# Nanobody variants against Pseudomonas quinol monooxygenase

The target is quinol monooxygenase from Pseudomonas.

Target sequence: MKPVNPRDTSVHLIATVQAKPGKETELLDALAALVDASIAEAGCLQYALHVEPERPGVFVFYEAWQNQAALDEHMASTHFQSFVAISGALIEGTTDIRKLTRIR

Starting nanobody, numbered sequentially along the chain: EVQLVESGGGLVQPGRSLTLSCAASGFDFGEYAMGWYRQAPGKQRELVAAILFFFVEYADSVKGRFTISRDNAKNSIYLQMNSLRPEDTALYYCAKNKRRFNLDADPSDMDYWGQGTQVTVSS

Backbone model:
């Protein structure tokens, strides 16, 4: 399905991360710091962190970026790379990510 | 010069396992998504699995059976293939994403490909 507006360059994604057992609070603290830094990026349209109410330690991001370059800049940023560096100690397994196309 | 060298393919019986390896050189390995792709005769090249940082994506047909992993110290990615089926028979390619930090894993987003390693699953 193609975007409704062909000039809409925004990039949307959902990412789900799960804490290692016993690392739930430490992961949340790191993710909260990541959110605070990420929402200050000029290209960030939305960077929203959620918890699944019935699955403690499972966190869900909804993200929206002005375009692909903005997302690339986010991933290159010091705050994102700092999280990457500690993520192996905090995240169980690997992170599911789903790319979305906005149609409305 | 970017080089990607696959190894580990072979002929195996259904239900068995193989591990593929891809050694990479010539670029800043940790900044690019890497992936495994496969092409069966008469078919288009398709995504099997891709990895960037802690993010992974799998084709639906291999979820739960295949695991991609990455070792930045060795500039390598791996594909652990369990419970192999005849439908997994294909030439398997390692590929590098054309853009730094790009999460898109479509074959058109890759700029360098290995020569491929053959996996044949047959009785």
């Amino acid at each position: 399905m193609k975007p409704v507006n062909p000039r809409d360059t925004s990039v949307h994604l959902i990412a789900t991360v799960q804490a290692k057992p016993g690392k739930e609070t430490e992961l949340l603290d790191a993710l909260a710091a990541l959110v605070d830094a990420s929402i200050a990026e000029a290209g960030c349209l939305q960077y929203a962190l959620h918890v699944e109410p019935e699955r403690p330690g499972v966190f869900v991001f909804y993200e929206a970026w002005q375009n692909q370059a903005a997302l690339d800049e986010h991933m290159a940023s010091t705050h994102f790379q700092s999280f990457v560096a500690i993520s192996g100690a905090l995240i169980e397994g690997t992170t599911d990510i789903r790319k979305l196309t906005r149609i409305r | 010069e970017v080089q990607l060298v696959e190894s580990g393919g072979g002929l195996v019986q259904p239900g068995r396992s193989l591990t593929l390896s891809c050694a990479a050189s010539g670029f800043d390995f940790g900044e690019y998504a890497m992936g495994w792709y496969r092409q069966a005769p008469g078919k288009q090249r398709e995504l099997v699995a891709a990895i960037l940082f802690f993010f992974v994506e799998y084709a639906d047909s291999v979820k739960g059976r295949f695991t991609i992993s990455r070792d930045n110290a060795k500039n390598s990615i791996y594909l652990q293939m369990n419970s192999l089926r005849p439908e997994d028979t294909a030439l398997y390619y390692c590929a590098k994403n054309k853009r730094r930090f790009n999460l898109d894993a479509d074959p058109s987003d890759m700029d360098y490909w290995g020569q491929g390693t053959q996996v044949t699953v047959s009785s």

All structures and effects on binding described here are a prediction model's estimates, not measurements.

## The aromatic residues of CDR2 and CDR3 and their neighbours

The F53Y mutation adds a hydroxyl to the binder's Phe53, a CDR2 residue that rests against Phe80 and Val84 on a target helix. For this variant, predicted affinity relative to the parent sequence stays level. Tyr53 keeps those contacts, reaches the target's Met75 and hydrogen bonds to its Gln81. Nearby, binder Phe55 gains target Met75, while binder Phe54 loses target Phe80. The gains and the loss may cancel, and the mutation is not kept.

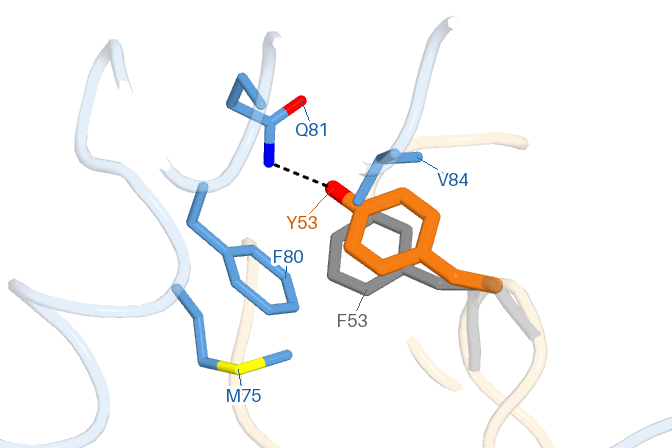
F53Y, with the old side chain in gray, the new one in orange, and target Met75, Phe80, Gln81 and Val84 in blue. In every panel, a dashed line is a polar contact in that particular model; a bond that most other predictions lack is treated as absent in the text.

In CDR3, R100Y replaces an arginine that only grazes the target's Asp72 and Ala76. Taken alone, this variant is predicted to bind less tightly than the parent sequence. Its modelled placement is too uncertain for contacts to explain the loss, and Arg100 stays.

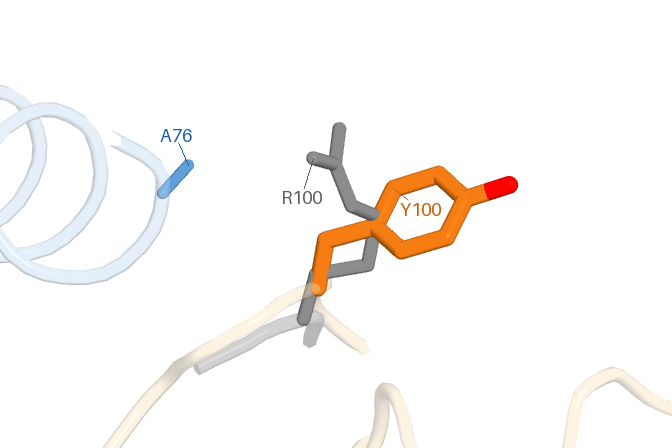
R100Y beside target Ala76.

F101W enlarges the next CDR3 residue, whose ring lies against Asp72, Met75 and Ala76 on a target helix. The mutation leaves the nanobody a weaker binder in the prediction. Trp101 holds Met75 and Ala76 but loses Asp72, which suggests that the larger ring fits this surface less well. Binder Phe55 gains target Met75 and binder Glu57 forms a salt bridge with target Lys99, but these do not compensate.

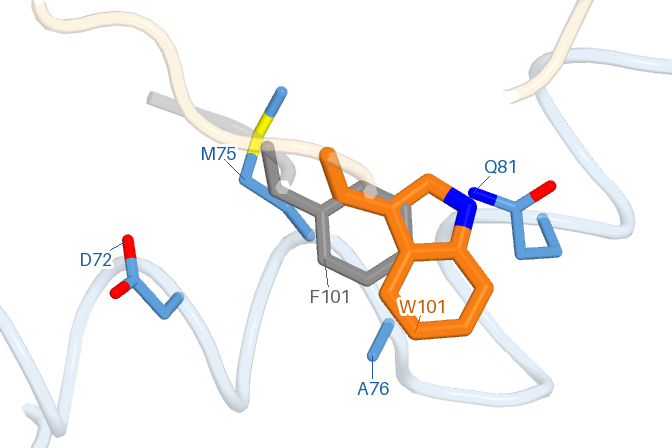
F101W with target Asp72, Met75, Ala76 and Gln81.

F54L alters the CDR2 ring that sits among the target's Phe80, Phe83, Val84, Ser87, Ile91 and Thr95. Against the parent sequence, the computed outcome is negative for binding. No reliable bound arrangement emerges, so the reason is a guess: leucine is hydrophobic, but may be too small to fill this largely nonpolar pocket.

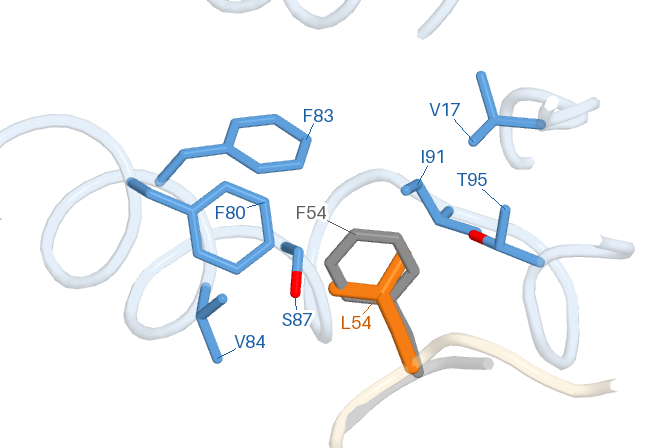
F54L among target Phe80, Phe83, Val84, Ser87, Ile91 and Thr95.

R100L removes the charge of binder Arg100, which lightly brushes target Asp72 and Ala76. Predicted affinity stays about level with that of the parent sequence. Leu100 makes no lasting contact, although binder Arg99 now forms a salt bridge with target Asp72, and binder Phe55 and Val56 reach target Met75 and Asp96, respectively. The arginine at position 100 appears dispensable, but leucine offers no advantage and is not kept.

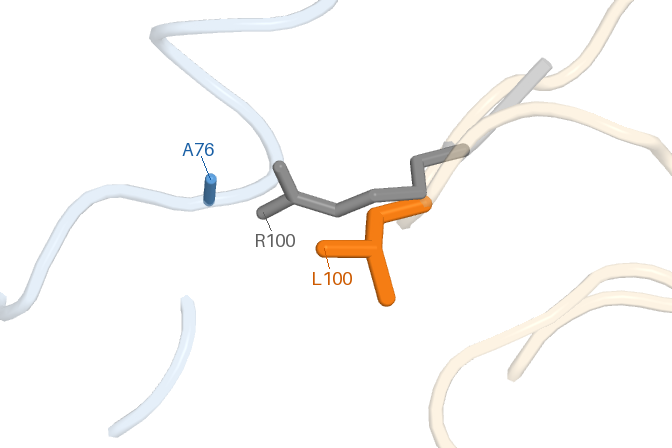
R100L beside target Ala76.

F54R puts a charged side chain in place of the binder ring that occupies the pocket around target Phe80, Phe83 and Ile91. On its own, this variant is expected to bind less tightly than the parent sequence. As with leucine, the model cannot place it with confidence. Both results fit a need for the phenyl ring, and burying arginine's charge would probably add a further cost.

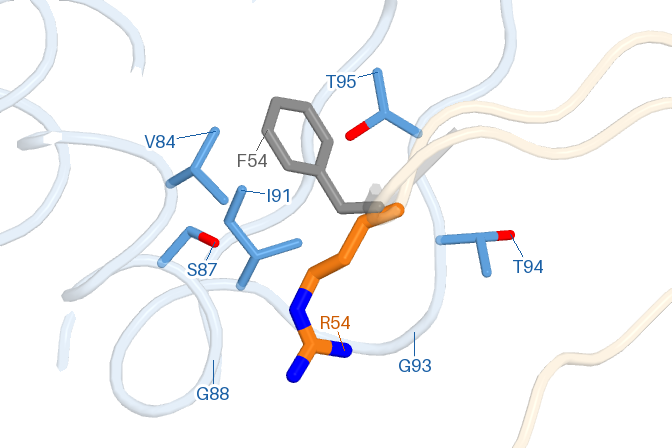
F54R with target Val84, Ser87, Ile91, Thr94 and Thr95.

V56N makes a CDR2 side chain polar where it touches Thr94 in a target loop. The mutation leaves the nanobody an about equally good binder in the model. Asn56 still touches Thr94, and its backbone hydrogen bonds to that of target Thr95. A compact polar residue seems to be tolerated here, but the parent sequence keeps valine.

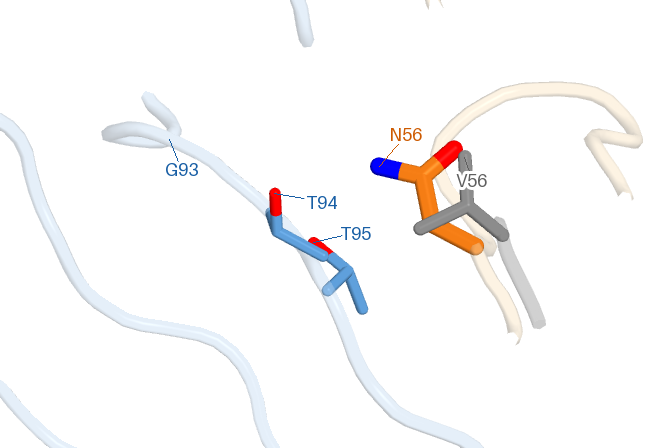
V56N beside target Gly93, Thr94 and Thr95.

## CDR2 between helix and strand, and CDR1

F55Y adds a hydroxyl to the CDR2 ring that lies on the target's strand residues Thr95 and Ile97. Compared with the parent sequence, the computed outcome is positive for binding. Tyr55 keeps the strand contacts and also reaches the target's helical Met75 and Phe80. Around it, binder Leu52 meets target Met75, binder Val56 forms a backbone hydrogen bond with target Ile97, and binder Glu57 makes a salt bridge with target Lys99. Tyrosine probably seats the whole loop better between helices and strand. F55Y joins the parent sequence.

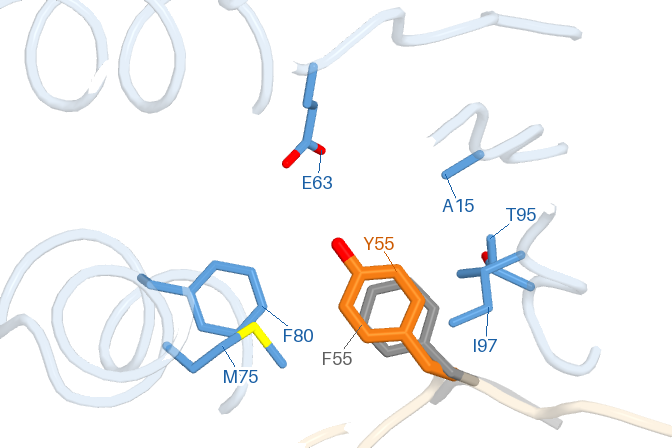
F55Y with target Ala15, Glu63, Met75, Phe80, Thr95 and Ile97.

E31K reverses the charge of a CDR1 residue that has no persistent contact with the target. For this variant, predicted affinity rises relative to the parent sequence. Lys31 makes no persistent contact either, so the contacts do not explain the gain. Longer-range electrostatics or an effect on loop shape is possible. E31K is carried forward with F55Y.

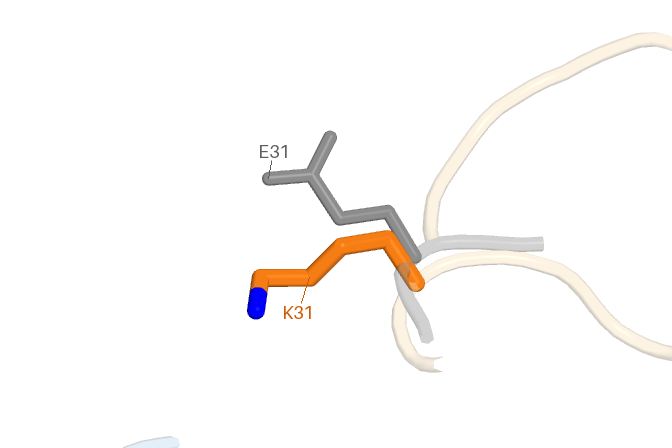
E31K, with no target residue close enough to be drawn.

## The contacts around target Met75 and along the strand

F101P replaces the CDR3 ring that, in the current parent sequence, covers target Met75 and Ala76. Taken alone, the variant is predicted to bind far less tightly. Pro101 touches both residues and also target Asp72, but binder Asn102 moves its hydrogen bond from target Asp72 to Gln68. Binder Tyr55 loses target Met75, and binder Val56 loses target Asp96. Proline's smaller surface and constrained backbone may shift the way both loops sit.

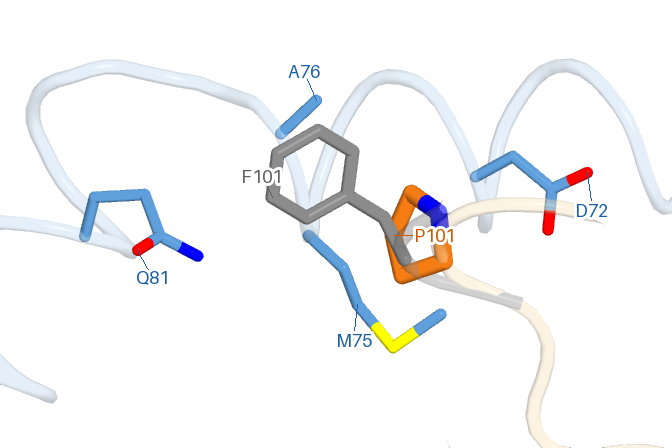
F101P with target Asp72, Met75, Ala76 and Gln81.

V56K introduces a long, charged side chain where the binder's valine touches target Thr94 and Asp96 and pairs its backbone with Thr95 and Ile97. The mutation leaves the nanobody a much weaker predicted binder. Lys56 keeps the pairing but trades the side-chain packing for a hydrogen bond to the backbone of target Gly93. Binder Phe54 gains target Val17, loses its packing against Ser87 and Thr95, and hydrogen bonds differently to Thr95, while binder Tyr55 reaches target Ala15. Since asparagine is tolerated in the starting sequence, length or charge is a likelier problem than polarity.

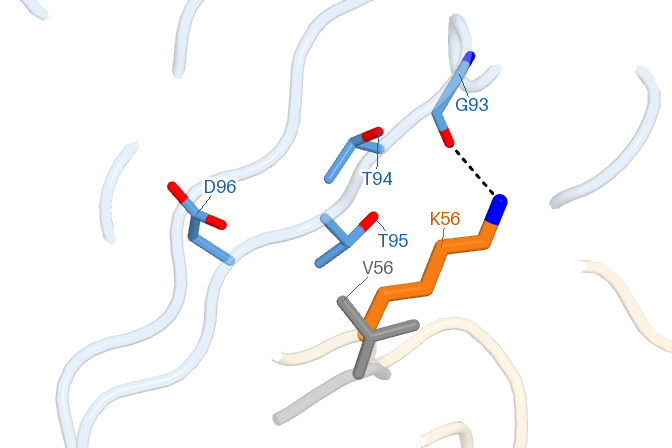
V56K beside target Gly93, Thr94, Thr95 and Asp96.

F101W is now made in the parent sequence carrying F55Y and E31K, where binder Phe101 contacts target Met75 and Ala76. The computed outcome is strongly negative for binding. Trp101 retains both contacts, but binder Leu52 and Phe53 lose target Met75, and binder Asn102 again switches from target Asp72 to Gln68. The extra bulk may disturb the packing that CDR2 and CDR3 share around that methionine. Phenylalanine seems to fit better than either a larger or a smaller ring.

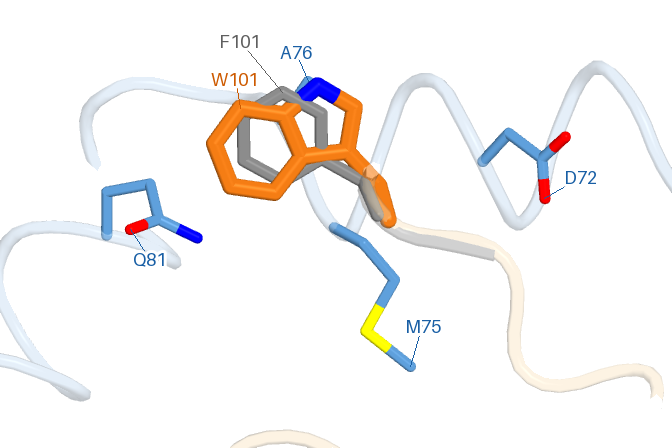
F101W near target Asp72, Met75, Ala76 and Gln81.

L103Y changes a CDR3 leucine that nestles against target Met75 and Ile97 and hydrogen bonds through its backbone to target Lys99. Predicted affinity falls sharply relative to the parent sequence. Tyr103 spreads across the target's Leu13, Leu71, Met75, Ile97 and Lys99, but the backbone hydrogen bond is gone. The salt bridge to Lys99 passes from binder Glu57 to Asp104, binder Asn102 loses its bond to target Asp72, and binder Val56 leaves target Asp96. The ring apparently wins its wider contact at the expense of its neighbours.

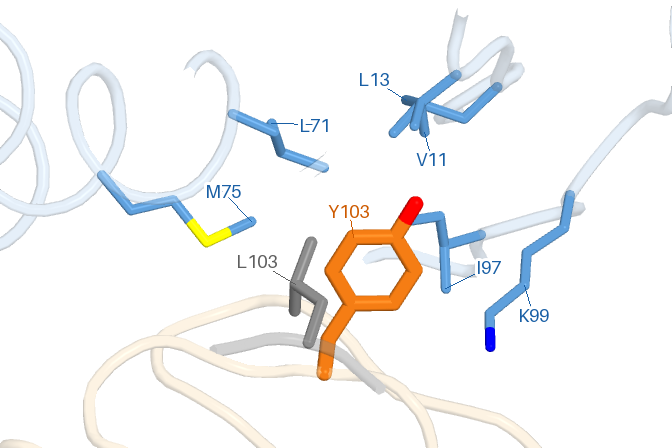
L103Y among target Val11, Leu13, Leu71, Met75, Ile97 and Lys99.

F53Y returns in the current parent sequence, where binder Phe53 touches target Met75 as well as Phe80 and Val84. This variant is expected to bind far less tightly than its parent. Tyr53 preserves those contacts and again hydrogen bonds to target Gln81, while binder Asp104 gains a salt bridge with target Lys99. Nothing in these contacts accounts for the drop. The same mutation is neutral in the starting sequence, so its effect seems to depend on the rest of the binder.

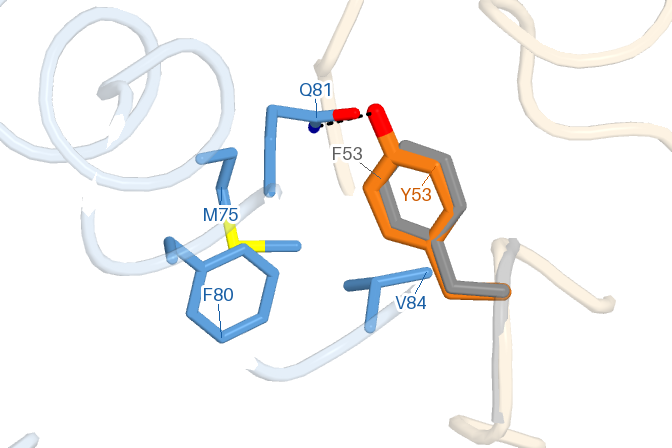
F53Y with target Met75, Phe80, Gln81 and Val84.

## The CDR3 loop

R100P places proline at a binder position where arginine now has no stable contact with the target. The mutation leaves the nanobody a stronger binder in the prediction. Pro100 has no stable contact either, so any benefit is presumably indirect. Proline may hold CDR3 in a shape that presents Phe101 and Leu103 well, which would fit the lack of gain from leucine or tyrosine in the starting sequence. R100P joins the parent sequence.

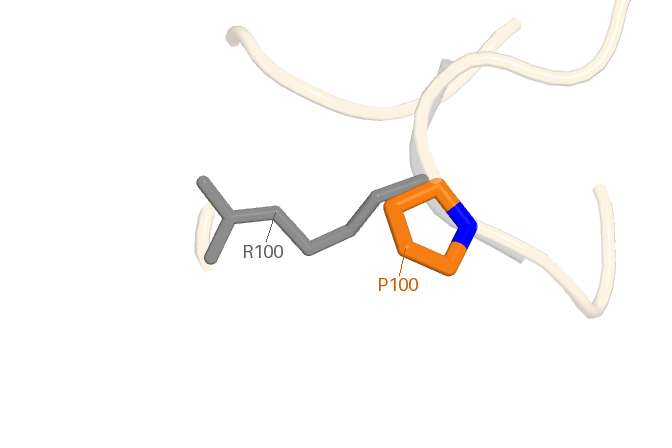
R100P, with no target residue near enough to be shown.

L103Q substitutes a polar amide for the binder leucine that lies against target Met75 and Ile97, with its backbone bonded to Lys99. Against the parent sequence, the computed result is strongly negative for binding. Gln103 hydrogen bonds to target Gln68 and touches Leu71 and Met75, but gives up Ile97 and the backbone bond. Binder Leu52 and Phe53 lose target Met75, and binder Asp104 replaces Glu57 as the partner of target Lys99. The new hydrogen bond probably cannot repay the lost hydrophobic packing.

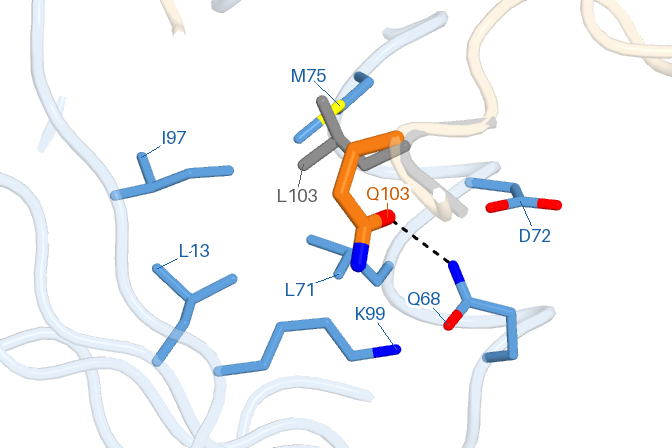
L103Q with target Gln68, Leu71, Met75, Ile97 and Lys99.

L103E puts a negative charge in place of the same leucine, next to target Met75, Ile97 and Lys99. For this variant, predicted affinity falls relative to the parent sequence. Glu103 keeps target Met75, hydrogen bonds to Gln68 and forms a salt bridge with Lys99, as does binder Asp104. However, it loses target Ile97 and sits near the like charge of Asp72. Binder Leu52 and Phe53 again lose target Met75, and binder Phe54 loses target Ser87. Glutamate's salt bridge may be why the loss is smaller than with glutamine, but leucine stays.

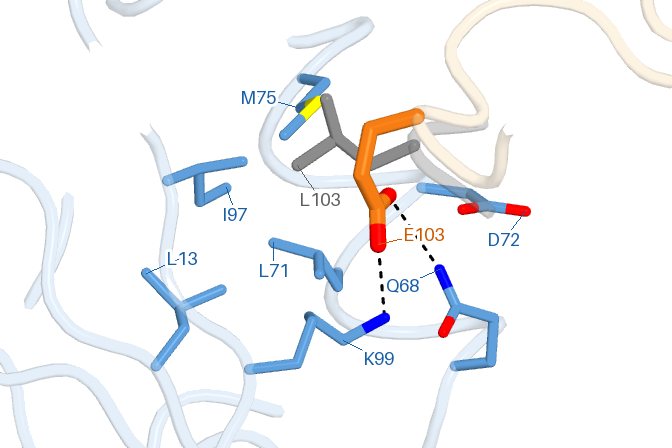
L103E with target Gln68, Asp72, Met75, Ile97 and Lys99.

## The whole interface

The best design combines F55Y, E31K and R100P. It is predicted to bind far better than the starting nanobody, and its interface is modelled with confidence.

Final sequence: EVQLVESGGGLVQPGRSLTLSCAASGFDFGKYAMGWYRQAPGKQRELVAAILFFYVEYADSVKGRFTISRDNAKNSIYLQMNSLRPEDTALYYCAKNKRPFNLDADPSDMDYWGQGTQVTVSS

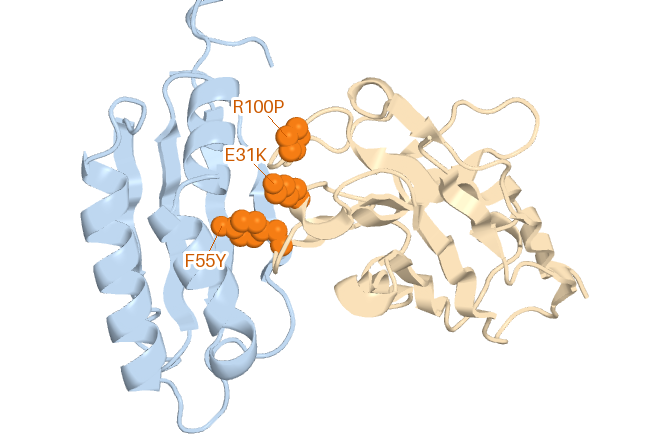
The final complex, with the target in pale blue, the binder in pale orange and the side chains that differ from the start as orange spheres.

The predictions favor a binder whose CDR2 spans the target's hydrophobic helical surface and the adjoining strand. That means phenylalanine at binder position 53, against target Met75, Phe80 and Val84, phenylalanine at 54 in the neighbouring pocket, and tyrosine at 55, reaching from target Met75 to Ile97. Position 56 suits a compact side chain, with its backbone paired to the strand, while binder Leu52 touches target Met75 and binder Glu57 pairs with target Lys99.

In CDR3, the predictions favor Phe101 and Leu103 against target Met75, with binder Asn102 hydrogen bonded to target Asp72. Away from direct contact, they prefer lysine at binder position 31 and proline at 100.

They disfavor leucine or arginine at 54, lysine at 56, tyrosine at 100, tryptophan or proline at 101, a bulkier or polar residue at 103, and tyrosine at 53 once Tyr55 and Lys31 are present. An added hydrogen bond or salt bridge is a poor guide to predicted affinity here, especially when it comes at the cost of the packing around target Met75.